# A nanobody against ClpS

The target is the ATP-dependent Clp protease adapter protein ClpS from Hyphomicrobiales.

Target sequence: MVGETMADKTIVKPDTTTKTKTAPKTKRPPLYKVILLNDDYTPREFVVLVLKAVFRMGEETANRVMMTAHRRGACVIAVYTRDVAETKAKEATELGKSKGYPLFFTTEPEE

Starting nanobody (both chains are numbered sequentially): DVQLVESGGGLVQPGGSLRLSCAASESISGIRNLAWYRQGPGEQRELVAVIIRDGRGYYADSVKGRFTISRDNAKNMVYLLMSNLRPEDTAVYYCNRGFKIPWGQGTQVTVSS

Modelled complex:
């Protein structure tokens, strides 16, 4: 009587759970990178100010990030869950827009 | 100074596709950021997509998953492949480097139901 309950239910559970395709097996919230894009118009000190205000960076880190984006064209500045990444990228971009700057932050999935 | 000339716009139905081209007057291999912007009637020019020197593209949220930017340094070309077009994609599209003036003439994309 008891044996069926213990083993049988458990074994039957893997019917389509196929460990191979079970999303729950490896499921966790997908993370998203926030990316700062360089432009040749937005003042550098404004970029630093936005990085400090929206992303809570210290001054030295914010300057390093700004200079990396300048040198390479883009810089991954933070990683969050999707909703947080999108919200912060939008906030930062809107701050630039409010000052007439083309400052742009975007997101993409982290692998 | 590098001149950038846009082409490939047109009238397309919702859900359709277009490929925009941007021809550069000289080598683009050293240009750090090349981008597509768009401007609808009475609207501010907005960034659509950026491609950096190493070939990676970045996109505005409104076009992610639908648009693809690419560059061909050998041909001095930048492309924007637009798929699943929507009426709100209607705009004049501009190719530019680093948000610098002067802007080109642009190419009109009209998505009409």

All structures and binding effects described here are computed predictions, not measurements.

## CDR2 and CDR3

The first round, R56->F/Y58->L/Y59->F in the binder's CDR2, is predicted to reduce affinity sharply. Originally, R56 has no steady partner, Y58 rests on target I35, L37, A74 and T106, and Y59 makes a backbone hydrogen bond with T106. Leucine may cover that largely nonpolar patch less well, but the variant has no reliable pose, and no single swap can be blamed.

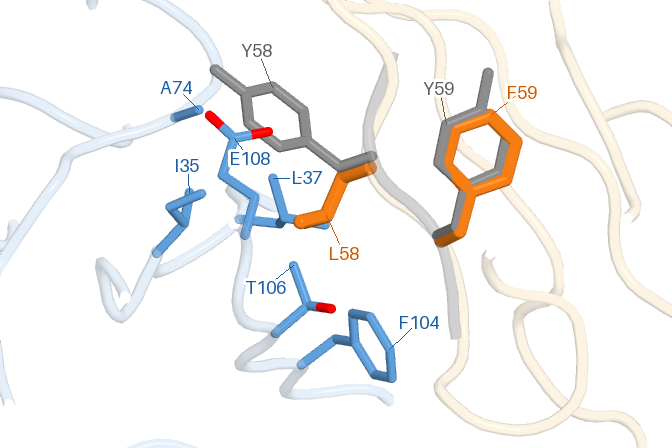
Y58->L/Y59->F near target I35, L37, A74 and T106, with old side chains gray, new ones orange and target residues blue. Each close-up shows one of several predicted models, with close polar atoms joined by dashes; the text counts only contacts that most of the models share.

Following F99->L in CDR3, the complex shows impaired predicted binding. Phenylalanine lies against target Y41 and P102, whereas leucine keeps only P102. Binder Y58 gains a contact with target E108, which apparently does not compensate.

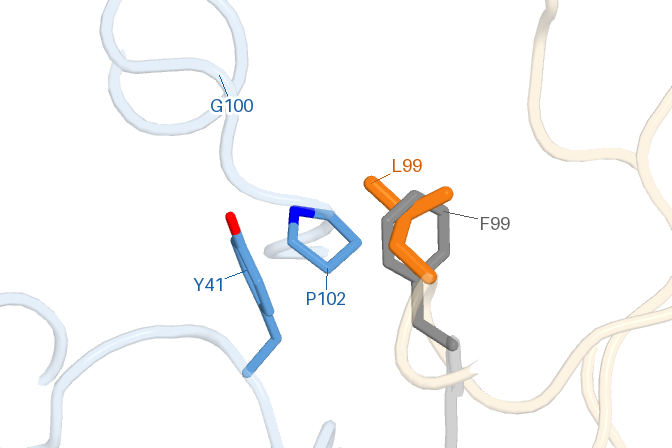
F99->L beside target Y41 and P102.

With N33->R/Y59->T/G98->T, the complex is expected to form less readily. In CDR1, N33 hydrogen-bonds to the backbone of target N38 and G73, while the longer arginine only leans on target D39. The pose shifts, and binder positions 59 and 98 lose their bonds to target T106 and D40.

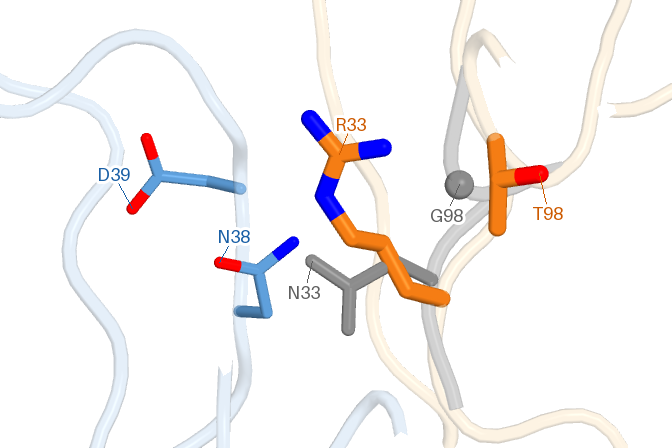
N33->R/G98->T near target N38 and D39.

If G98->I is made, modelled binding is poorer. Glycine forms a backbone-to-backbone hydrogen bond with target D40. Isoleucine instead touches target D39 and P102, seemingly a poor exchange here.

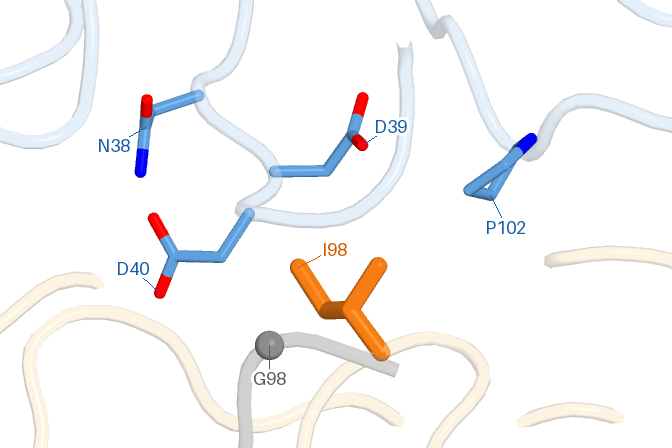
G98->I among target D39, D40 and P102.

In the F99->V variant, the predicted interaction is roughly preserved, and the parent sequence stays. Valine only grazes target Y41, while binder Y58 again reaches target E108. The aromatic ring thus looks dispensable, though the contacts do not explain why valine fares better than leucine.

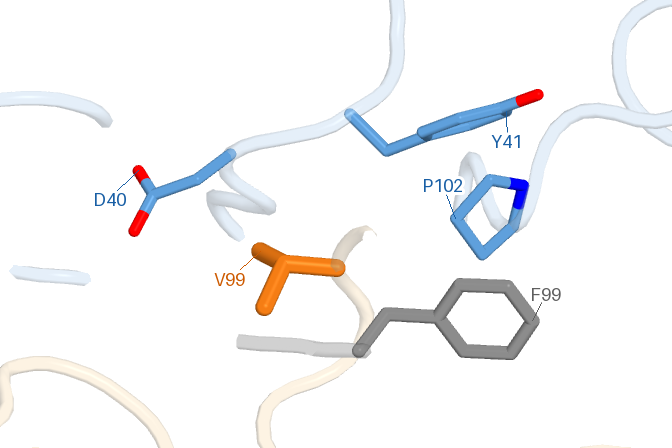
F99->V near target D40, Y41 and P102.

G57->Q in CDR2 is predicted to reduce affinity. Glycine has no steady contact, and glutamine merely brushes target E108. The cost may be indirect: binder R32 loses its salt bridge to target D40, and its backbone partner changes from target H70 to R71.

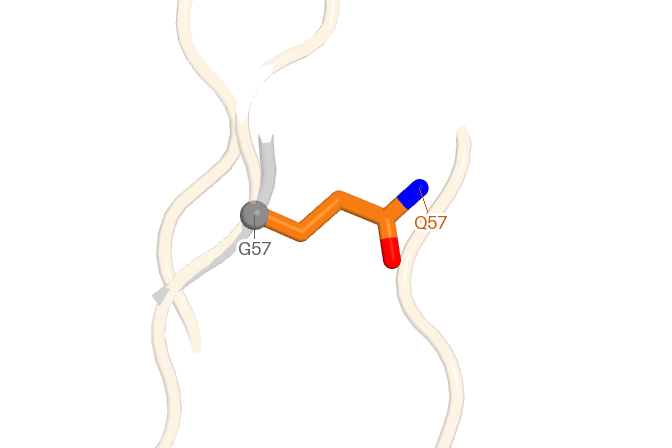
G57->Q, with no target residue close enough to be drawn.

## The CDR loops around target D40 and R72

Following R32->N in CDR1, the complex shows improved predicted binding, and this becomes the parent sequence. Arginine pairs with target D40 and contacts H70 and G73, whereas asparagine hydrogen-bonds to the backbone of target R72. Binder N33 now packs against target N38, and binder K100 against D40. A small neutral amide may sit more comfortably beside the target's two arginines.

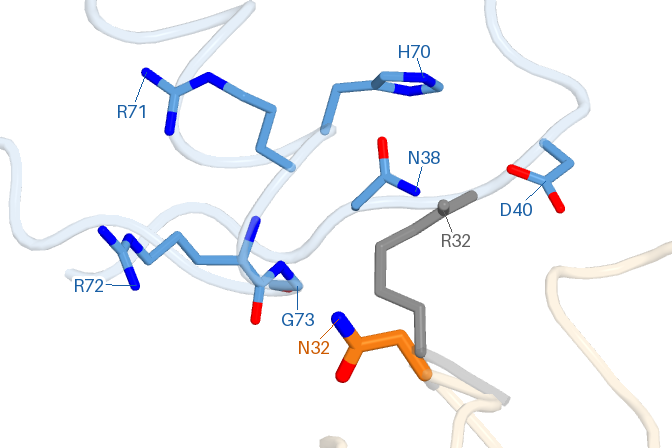
R32->N near target D40, H70, R71, R72 and G73.

If this parent undergoes G98->I, the complex is expected to form far less readily. Glycine still bonds to the backbone of target D40, while the variant yields no dependable pose. Isoleucine, branched close to the backbone, may be hard to accommodate here.

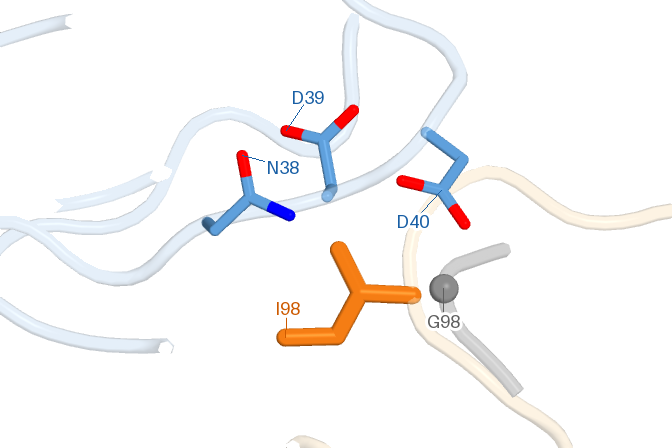
G98->I beside target N38, D39 and D40.

If R53->H is made in CDR2, computed binding is much poorer. Arginine only skims target R71, yet with histidine the model finds no convincing placement. So light a contact does not explain the loss.

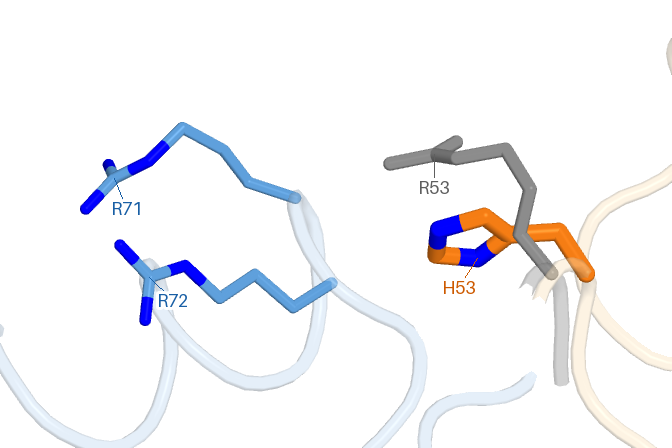
R53->H near target R71 and R72.

In the I52->T/R53->H/G98->M variant, the predicted interaction is greatly weakened. I52 covers target G73 and A74, but threonine just grazes A74, and histidine moves the faint contact from target R71 to R72. Methionine trades the bond to target D40 for packing on D39. The contacts that binder N33 and K100 recently gained also vanish.

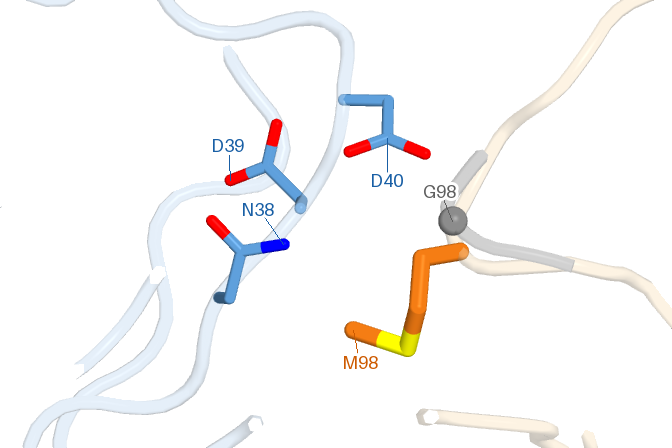
G98->M beside target N38, D39 and D40.

Y58->I/G98->S/F99->L is predicted to reduce affinity severely. It alters the residues that meet the target's I35/L37 patch, its D40 backbone and its Y41/P102 surface, and no trustworthy pose remains. Replacing Y58 again accompanies a large loss, although its share is not isolated.

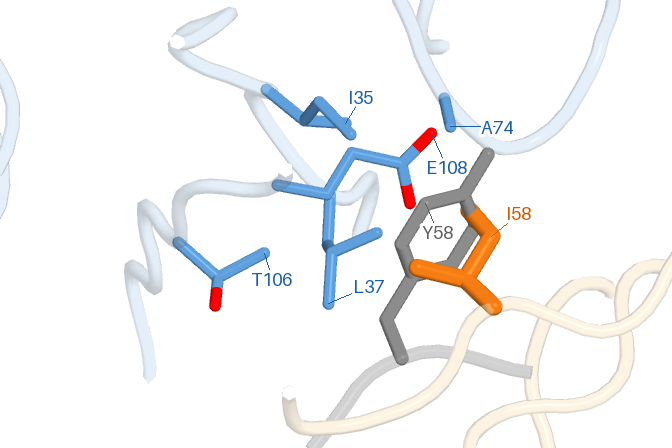
Y58->I over target I35, L37, A74 and T106.

Following N32->R/D54->G/G98->M, the complex shows impaired predicted binding. Arginine recovers its links to target D40 and H70, replacing the bond to R72. Binder position 54 makes no steady contact either way, and methionine exchanges the backbone bond to D40 for contact with target D39. A restored salt bridge evidently does not guarantee a better design.

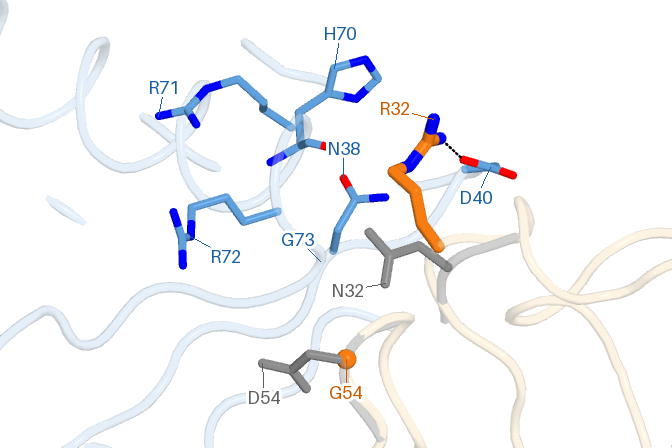
N32->R/D54->G near target D40, H70, R71 and R72.

With N32->S/N33->H/F99->L, the complex is expected to form much less readily. Serine drops the bond to target R72, histidine keeps the bond to target N38 but loses G73, and leucine lies along target G100, Y101 and P102. In the shifted pose, binder G98 no longer bonds to target D40. Asparagine may be better shaped to bridge the two target loops from position 33.

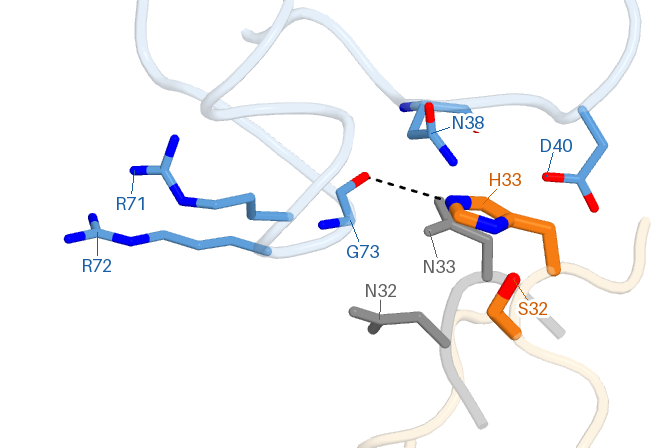
N32->S/N33->H near target N38, D40, R72 and G73.

If N32->P/Y59->G/F99->L is made, modelled binding is far poorer. Proline cannot donate a hydrogen bond, and the link to target R72 gives way to glancing contacts. The nanobody docks differently: the backbone of its residue 59 bonds to target K97 instead of T106, and L99 leaves target Y41 and P102 for a backbone bond with D40.

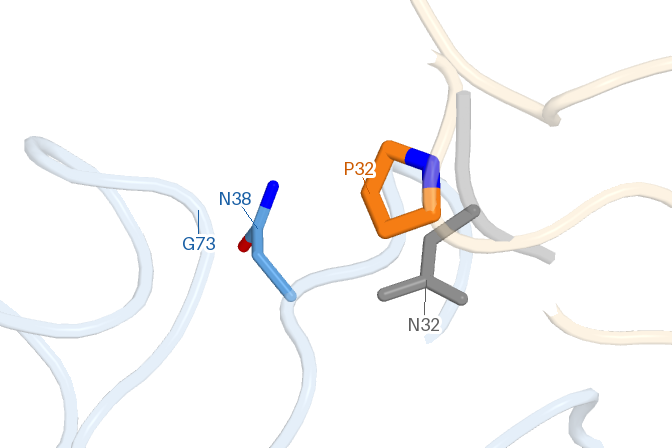
N32->P beside target N38 and G73.

## CDR3 at target Y41, and the CDR2 edge

In the I52->T/G98->M/K100->P variant, the predicted interaction is strengthened, and all three swaps enter the parent sequence. Threonine keeps target G73 but not A74. Methionine gives up the bond to target D40 and packs against D39 and P102, while proline meets target Y41, where lysine touched D40. Binder V50 and Y58 gain target F104 and E108, apparently helping to offset contacts lost by binder N32, N33 and F99.

The first two swaps also appeared alongside R53->H, with the opposite result. Proline may shape CDR3 to suit methionine, but that comparison does not isolate it.

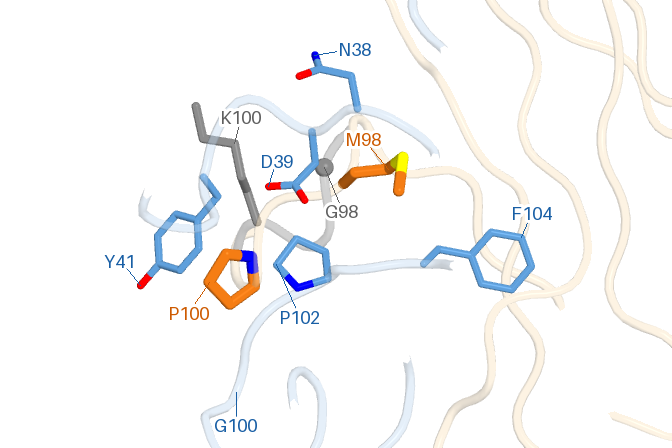
G98->M/K100->P near target D39, Y41, P102 and F104.

R53->H/D54->R/F99->M is predicted to enhance affinity and is carried forward. Histidine packs against target R72, replacing a faint contact with R71. Position 54, previously without a steady partner, also meets R72, even though this brings two positive charges together. Arginines can stack their flat ends, which may soften the repulsion.

Methionine keeps phenylalanine's contacts with target D40 and Y41. Binder N32 gains a bond to the backbone of target H70, and framework Q44 reaches target K97. Since R53->H alone was damaging earlier, its effect seems to depend on context.

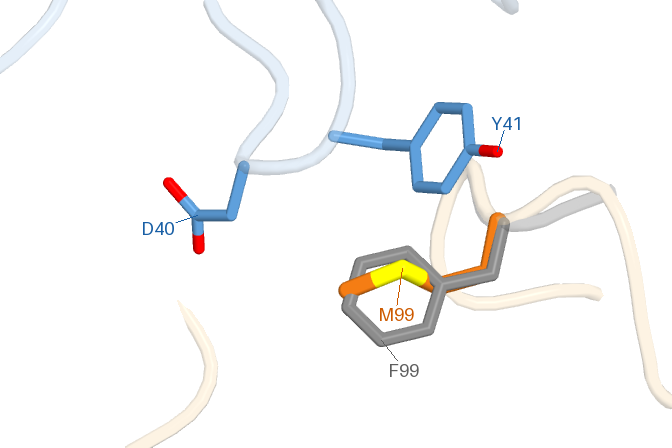
F99->M beside target D40 and Y41.

Following P100->F, the complex shows greatly impaired predicted binding. Phenylalanine touches target Y41 just as proline does, but neighboring binder M99 loses its contact there. Proline's value may lie in restricting the loop's backbone.

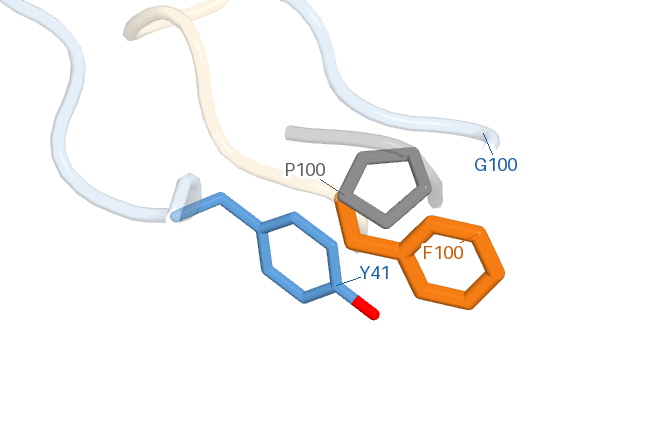
P100->F beside target Y41 and G100.

If the binder undergoes P100->V, the complex is expected to form far less readily. Valine loses target Y41, and binder Q44, V50 and Y58 lose target K97, F104 and E108. Neither a large nor a small hydrophobic residue replaces proline, which supports a role in loop shape.

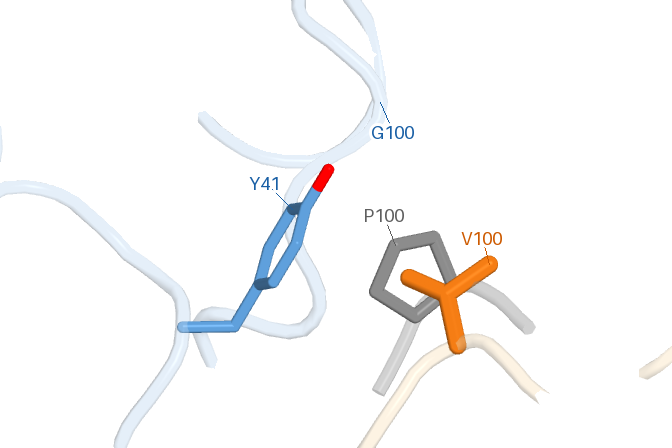
P100->V near target Y41 and G100.

If R56->Q is made in CDR2, predicted binding is comparable, and the parent sequence keeps arginine. R56 now forms a salt bridge with target E108, which glutamine only brushes. The bridge seems to add little, perhaps because water competes for both charges.

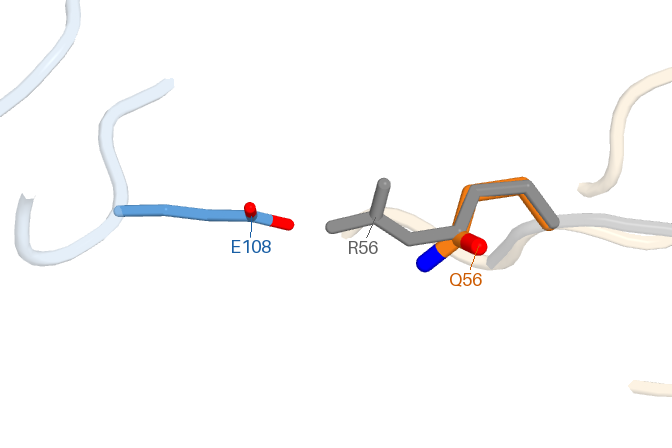
R56->Q beside target E108.

## The whole interface

The best design carries R32->N/I52->T/R53->H/D54->R/G98->M/F99->M/K100->P. It is predicted to bind far better than the starting nanobody, with a well-defined interface.

Final sequence: DVQLVESGGGLVQPGGSLRLSCAASESISGINNLAWYRQGPGEQRELVAVITHRGRGYYADSVKGRFTISRDNAKNMVYLLMSNLRPEDTAVYYCNRMMPIPWGQGTQVTVSS

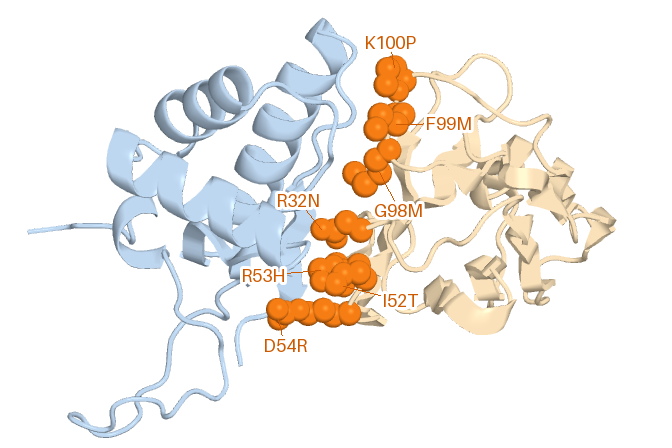
The final complex, with the target pale blue, the binder pale orange and side chains that differ from the start as orange spheres.

The predictions favor broad, largely nonpolar cover over target I35, L37, A74 and F104, supplied by binder Y58, V50 and L47. Beside it, the backbone of binder Y59 bonds to target T106, and binder K64 to T106 and T107. Several of these positions were never varied, so their importance is inferred from contacts.

In CDR1, the predictions favor small amides that bond to the target's backbone: N32 at target H70 and N33 at N38 and G73. Binder T52, H53 and R54 meet target G73 and R72, but are supported only in combination. In CDR3, flexible methionines at 98 and 99 followed by proline at 100 suit the target's D39–Y41 loop.

The swaps to avoid, by these predictions, are isoleucine at binder position 98, glutamine at 57, and phenylalanine or valine in place of P100. Leucine at 99 and replacements of N33, Y58 or Y59 appear only in poorer designs, mostly alongside other swaps. Salt bridges to target D40 and E108 seem to matter less than close packing and a well-shaped CDR3.